# Mutations in a minibinder against an Aspergillaceae tautomerase-domain protein

The target is a tautomerase cis-CaaD-like domain-containing protein from Aspergillaceae.

Target sequence: MPDWRIYHPSGTFTDPDQREKLSQAITSIYTRVGLPAFYVVVLFIEMPSATMYRAGFPCSTKGKKPFVRLTFSHIARHFPPGESPQRTRFMNNVHDTLKPFIADKGYDWEVNGEELEREFVHINGLRIPPTGSEDEKRWSRDNEPSPWGPYLTE

Starting binder: VTEGLTVAELRRLLRSIFAELREALGREPDDSVRFLVGGGASEDESVGPKNPADLEYAIDNARDYLAQARAERARRAQ

Modelled complex:
């Protein structure tokens, strides 16, 4: 249910091993606090370089750094509006996680996120089980969703 | 700081912060708090952060939540 979309120009992130390492690094942002790993989805969305625009011009202009845009959606409605230590700490962790794969490669980049309502998330057609429940433990152990509670029909 | 504190000691600290947070809120914290704190406040050691650095991260987040809850309660008491 953390959903990461990485919009990148053709010619970047071409090595499957590098894509896997970045995906694993993003996954660690959430597993470090105990979320099931399979909750984290990372999509690499290759863009023809001439289709990415910034400031009204193509990002593909010669002499300019490649531009990578990352967006994420996850359940996190505990941040008060404006500045908060939790938002700052989370975004610093995001920065430190992503920097070796993006900025250190000489790319310009932008990251923005949004928060989801818990009730607007289904995984394989199932609502997410309660935090800390036996069903969540089973999902984490199996690293896959399975029927629970109201989905158990006799 | 991870020096001198075991995983078990850090988990106990996190649980105590959560107890104070429940008191300050007058209710259970919602899932959004769990997102940044994880299952580390659970007595089930198979849930949540597994190492001192990740537990410290969760503790820092939990302390900030507690401070916010206490400030809100103080404002409402005025």
């Amino acid at each position: 249910m953390p959903d990461w979309r990485i919009y990148h120009p053709s010619g970047t992130f071409t090595d499957p091993d590098q894509r896997e390492k970045l995906s694993q690094a993003i996954t660690s942002i959430y597993t470090r606090v105990g979320l099931p790993a399979f909750y984290v989805v990372v999509l690499f969305i290759e863009m023809p370089s001439a289709t990415m625009y910034r400031a009204g011009f193509p990002c593909s202009t010669k002499g300019k750094k490649p531009f990578v845009r990352l967006t994420f959606s996850h359940i996190a409605r505990h941040f008060p509006p404006g500045e908060s230590p939790q938002r700052t700490r989370f975004m610093n962790n995001v920065h430190d996680t992503l920097k070796p794969f993006i900025a250190d490669k000489g790319y310009d980049w932008e990251v923005n996120g949004e928060e989801l309502e818990r009730e607007f998330v289904h995984i394989n057609g199932l609502r997410i089980p309660p935090t800390g429940s036996e069903d969540e433990k089973r999902w984490s152990r199996d690293n896959e969703p399975s029927p629970w509670g109201p989905y158990l029909t006799e | 700081v991870t020096e001198g504190l075991t995983v078990a000691e850090l988990r106990r600290l996190l649980r105590s912060i959560f107890a104070e947070l429940r008191e300050a809120l007058g209710r259970e914290p919602d899932d959004s708090v769990r997102f940044l704190v994880g299952g580390g406040a659970s007595e089930d050691e198979s849930v949540g952060p597994k190492n001192p650095a990740d537990l410290e991260y969760a503790i820092d987040n939990a302390r900030d939540y507690l401070a916010q809850a206490r400030a809100e309660r103080a404002r409402r008491a005025q």

All structures and binding outcomes here are computed predictions, not experimental measurements.

## 1. Gly39Arg

Gly39 lies in helix 2 of the starting binder, which has no reliable placement on the target. With arginine, predicted binding is far stronger, and the mutation is carried forward. Arg39 hydrogen-bonds to the backbone of target Val33, rests against Gly34 and Leu35, and forms a salt bridge with Glu136. Its long, cationic side chain probably supplies an anchor that glycine cannot.

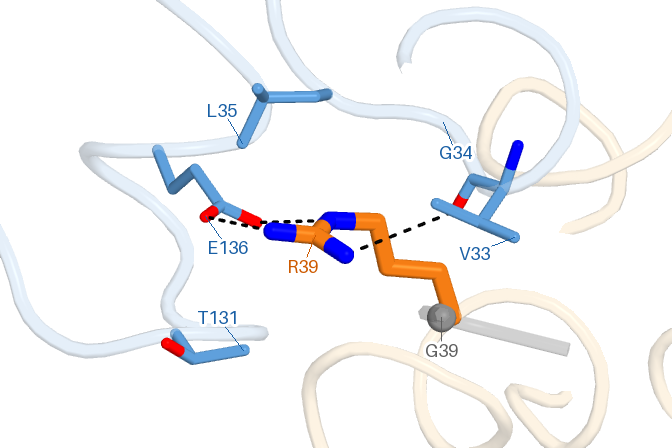
Gly39Arg, with the old residue gray, the new one orange, and target Val33, Gly34, Leu35, Thr131 and Glu136 blue. Throughout, dashed lines are the polar contacts of just the one model drawn; only those that persist from model to model count as bonds in the text.

## 2. Tyr65His

Tyr65, in binder helix 3, lies against target Gln86. The histidine candidate scores below the best design so far and is set aside. His65 adds a hydrogen bond to Gln86, but binder Leu36 loses contact with that residue. The smaller, more polar ring may cost more in packing than the bond repays.

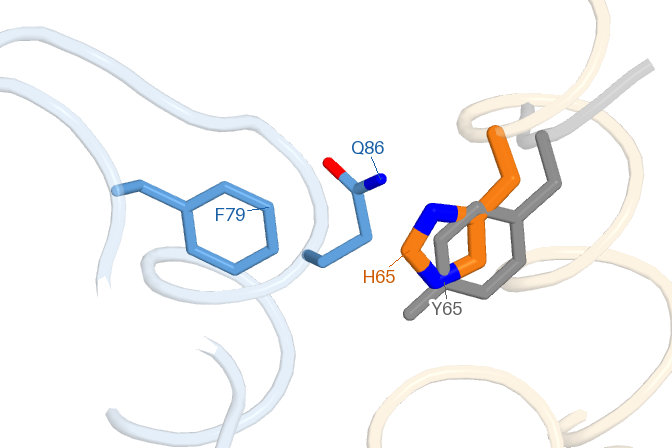
Tyr65His beside target Phe79 and Gln86.

## 3. Tyr57Leu

Tyr57, in binder helix 3, contacts target Arg32, Val33 and Arg89. Predicted affinity falls sharply with leucine, so tyrosine stays. The binder can no longer be placed reliably. A broad aromatic ring plausibly suits the flat, charged ends of arginines better than a branched aliphatic group does.

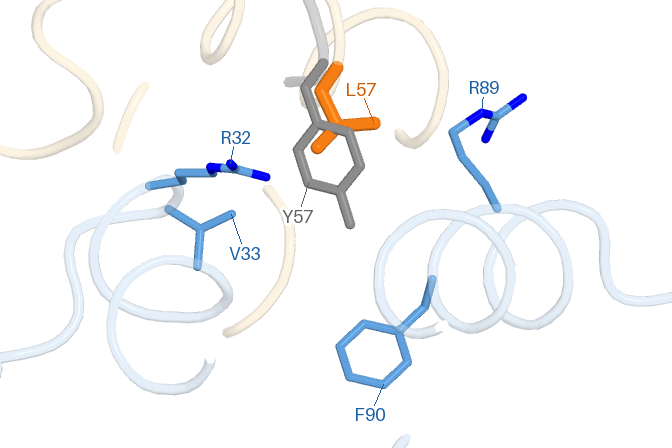
Tyr57Leu with target Arg32, Val33, Arg89 and Phe90.

## 4. Pro49Asp

Pro49, in a binder loop, only grazes target Arg32 and Val33. Aspartate is strongly disfavored by the calculation and is dropped. No dependable binding mode remains. Such marginal contacts do not explain the loss, though proline's rigidity may help shape the loop.

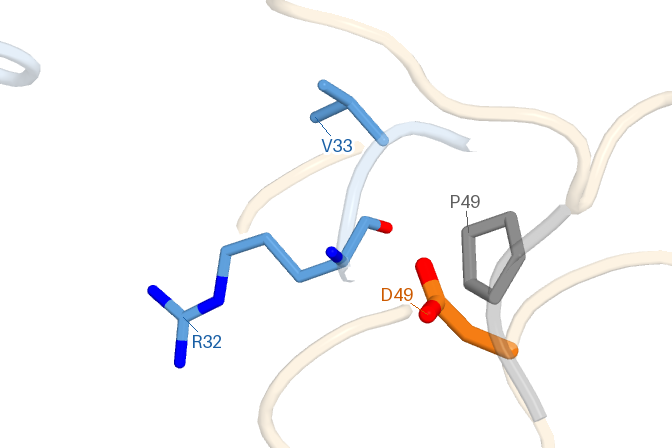
Pro49Asp near target Arg32 and Val33.

## 5. Ser46Asp

Binder loop residue Ser46 has no persistent target contact at this stage. The candidate scores far below the best design so far and is not kept. Asp46 also finds no steady partner, while binder Arg39 loses its hydrogen bond to the target Val33 backbone. The effect may be indirect, through altered loop geometry.

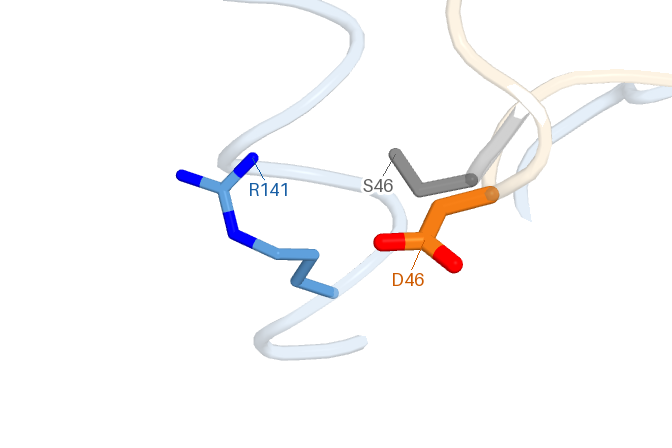
Ser46Asp with target Arg141.

## 6. Asp64Tyr

Asp64, in binder helix 3, touches target Pro85 and Gln86 and forms a salt bridge with Arg89. Predicted binding is much weaker with tyrosine, and aspartate is retained. The binder's position becomes uncertain, perhaps because of the lost charge, the added bulk or both.

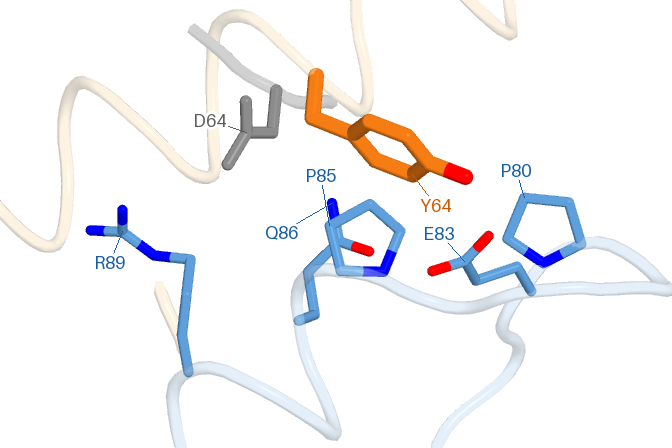
Asp64Tyr with target Pro80, Glu83, Pro85, Gln86 and Arg89.

## 7. Arg34Asp

Arg34, in binder helix 2, rests on target Thr131. The charge reversal is inferior by the score and is discarded. Asp34 still touches Thr131, but binder Asp31 loses its hydrogen bond to that threonine. Arginine may help hold the neighboring polar contacts in register.

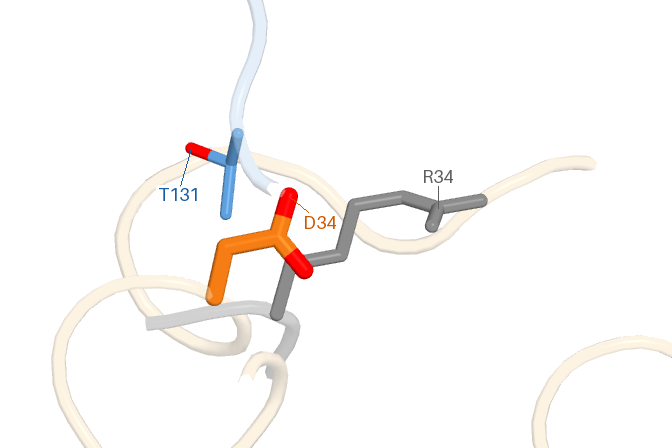
Arg34Asp beside target Thr131.

## 8. Asp64Glu

This mutation lengthens binder Asp64, the salt-bridge partner of target Arg89, by a methylene group. Predicted affinity falls steeply, and aspartate stays. The complex has no trustworthy arrangement even though the charge is preserved. Together with the tyrosine result, this suggests that the site beside target Pro85 needs a short side chain.

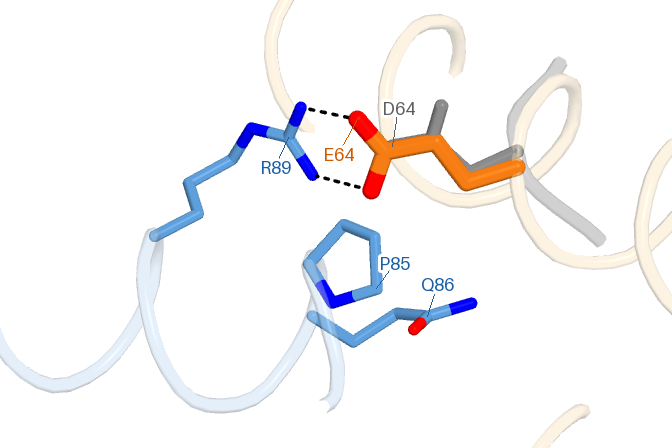
Asp64Glu with target Pro85, Gln86 and Arg89.

## 9. Asp54Gln

Asp54, in binder helix 3, lies against target Arg32 and forms a salt bridge with it. The calculation heavily disfavors glutamine, which is not adopted. The binder has no well-defined placement, probably because a neutral amide cannot replace the ion pair.

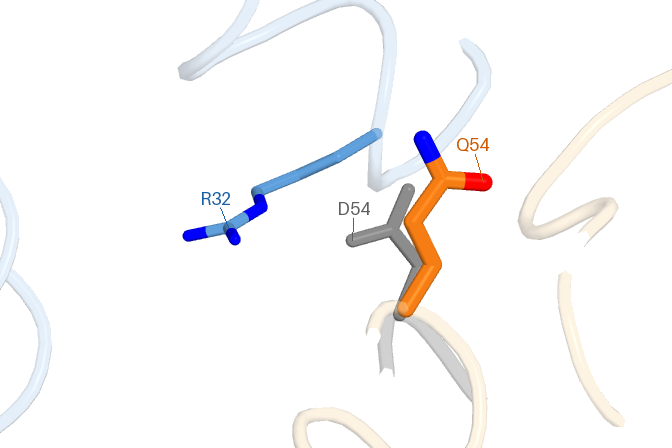
Asp54Gln beside target Arg32.

## 10. Phe35Val

Phe35, in binder helix 2, contacts target Val33, Leu35 and Arg77. The valine candidate scores about level with the best design so far, which stays in place. Val35 touches target Thr131 instead. Binder Arg39 gains a hydrogen bond to the target Gly34 backbone, while binder Leu36 parts from target Gln86. These gains and losses may roughly cancel.

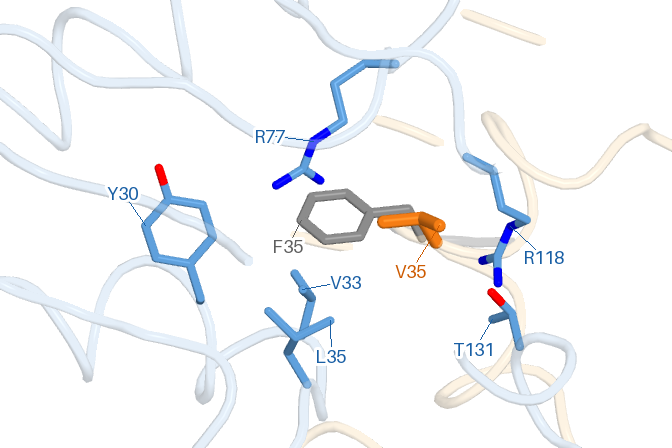
Phe35Val with target Tyr30, Val33, Leu35, Arg77, Arg118 and Thr131.

## 11. Asp54Ala

Alanine removes the carboxylate that binder Asp54 presents to target Arg32. Predicted binding is far weaker, and the mutation is dropped. Again no reliable complex emerges. Since both a small nonpolar residue and a longer polar one fare badly, the negative charge is probably what matters.

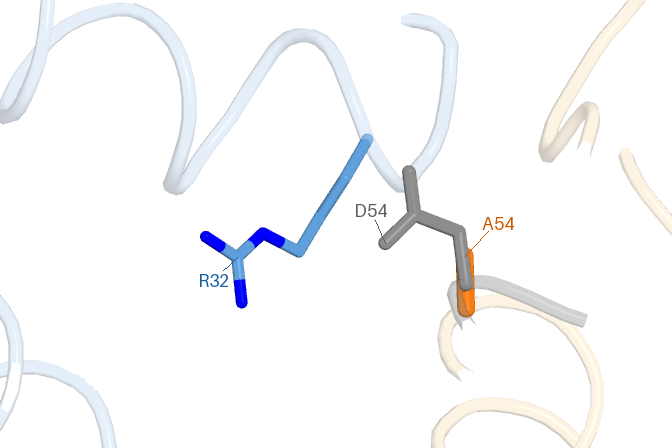
Asp54Ala beside target Arg32.

## 12. Arg34Ser

Binder Arg34, in contact with target Thr131, becomes small and neutral. Predicted affinity falls, so arginine remains. Ser34 keeps the contact, and binder Ser32 and Gln68 newly touch target Ala76 and Phe79, respectively. However, binder Leu36 leaves Phe79, and binder Arg39 loses its bond to the target Val33 backbone. As with aspartate, a short replacement seems to unsettle contacts elsewhere.

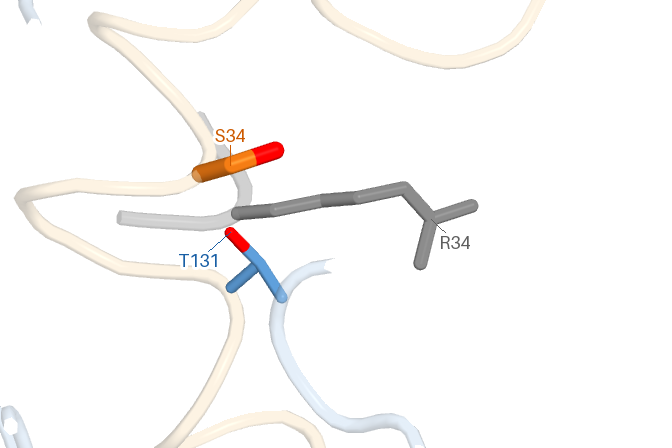
Arg34Ser beside target Thr131.

## 13. Tyr65Phe

This mutation removes the hydroxyl from binder Tyr65, which rests against target Gln86. Predicted affinity rises, and the candidate, which also carries Arg39, becomes the best design so far.

Phe65 contacts target Pro80 as well as Gln86, although binder Asp64 no longer touches the latter. Binder Asp31 now meets target Arg77 and hydrogen-bonds to His78, and binder Ser32 makes a backbone-to-backbone hydrogen bond with target Arg77. A less polar ring may let the binder settle against this target loop, a reading consistent with the histidine result.

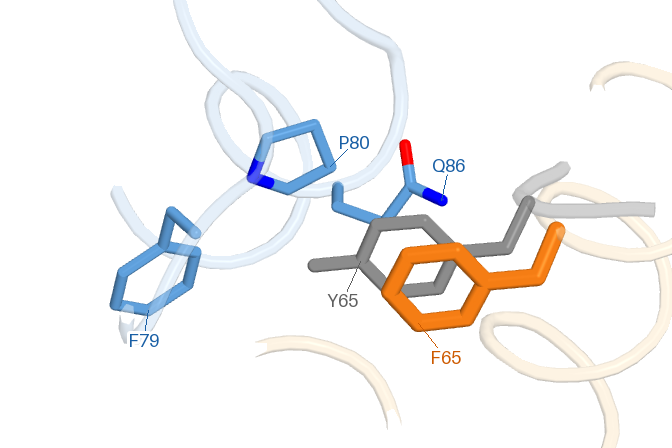
Tyr65Phe with target Phe79, Pro80 and Gln86.

## 14. Ser46Trp

In the best design so far, Ser46 now hydrogen-bonds to target Arg141. Tryptophan is far inferior by the score and is not kept. Trp46 has no lasting target contact, and the newly gained links from binder Asp31 and Ser32 to target Arg77 and His78 disappear. Both charge and bulk at this loop position appear to disturb the seating of helix 2.

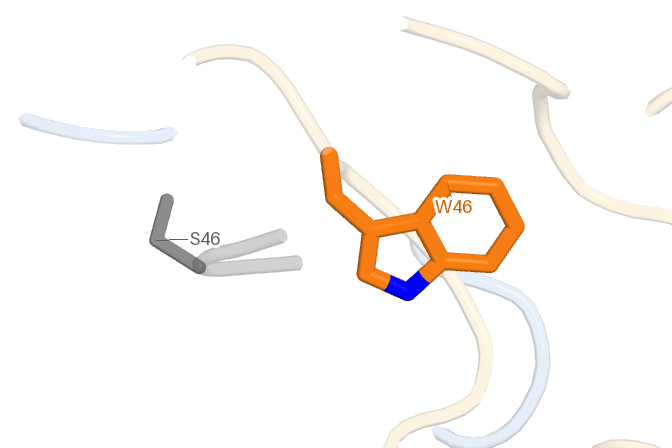
Ser46Trp, with the old binder overlaid on the new pose and no target residue near enough to draw.

## 15. Tyr57Arg

Arginine replaces the ring of binder Tyr57, which lies against target Arg32, Val33 and Arg89. The candidate scores far below the best design so far and is discarded. Its binding mode is unresolved. Charge repulsion may contribute, but the similar result with neutral leucine points to loss of the tyrosine ring as the shared cause.

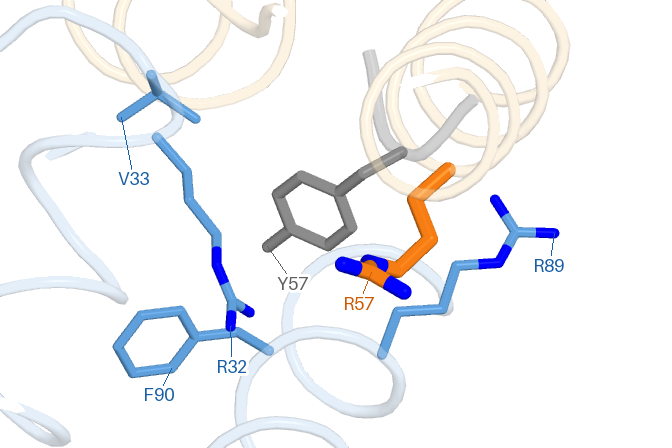
Tyr57Arg with target Arg32, Val33, Arg89 and Phe90.

## 16. Ser32Asp

Ser32, in binder helix 2, bonds backbone to backbone with target Arg77 and touches His78 and Phe79. Predicted binding is much weaker with aspartate, so serine stays. Asp32 contacts Arg77 and His78 without the backbone bond, and binder Asp31 loses its hydrogen bonds to target His78 and Thr131. Binder Phe35 trades target Val33 for Tyr30, and binder Asp64 regains target Gln86. The larger, charged side chain probably spoils the close fit to the loop.

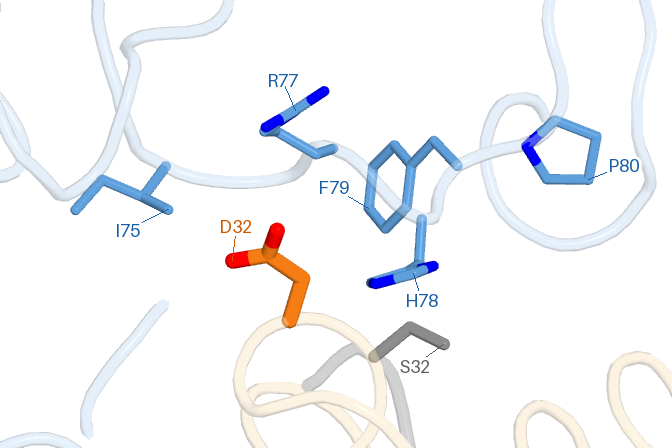
Ser32Asp with target Ile75, Arg77, His78, Phe79 and Pro80.

## 17. Asp31Glu

Asp31, in binder helix 2, touches target Arg77, hydrogen-bonds to His78 and Thr131, and forms a salt bridge with Arg118. Predicted affinity is essentially unchanged with glutamate, and aspartate is retained. Glu31 preserves these interactions and also lies against His78. This site apparently has room for either acid.

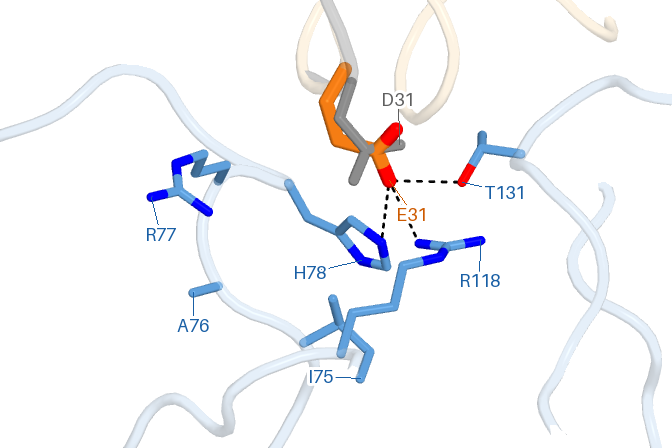
Asp31Glu with target Ile75, Ala76, Arg77, His78, Arg118 and Thr131.

## The resulting design

The best design overall is Gly39Arg + Tyr65Phe. It scores far above the starting binder, and its interface is predicted with confidence.

Final sequence: VTEGLTVAELRRLLRSIFAELREALGREPDDSVRFLVGRGASEDESVGPKNPADLEYAIDNARDFLAQARAERARRAQ

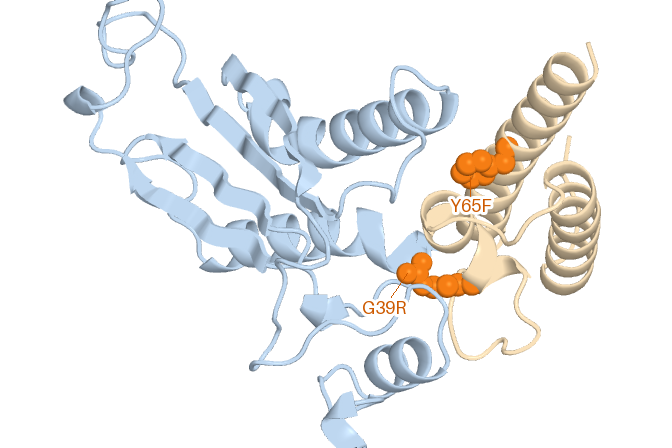
The whole final complex, with the target pale blue, the binder pale orange, and the side chains introduced by Gly39Arg + Tyr65Phe as orange spheres.

## What this target wants from a binder

In binder helix 2, the predictions favor arginine at position 39, reaching the target Val33 backbone and Glu136. They also favor a small serine at 32 against the target loop from Arg77 to Phe79, and arginine over short residues at 34. Either acid serves at 31, opposite target Arg118, and position 35 accepts valine as well as phenylalanine.

In helix 3, they favor matching the target's arginines: Asp54 with target Arg32, Asp64 with target Arg89, and the aromatic Tyr57 against both. At binder position 65, a nonpolar ring best suits target Pro80 and Gln86.

The changes to avoid, by these predictions, are neutralizing binder Asp54, enlarging Asp64 even to glutamate, removing the ring at 57, and placing aspartate at 32 or histidine at 65. The binder's loop residues Ser46 and Pro49 are also best retained: although they touch the target only sparingly, every replacement tried greatly weakens predicted binding.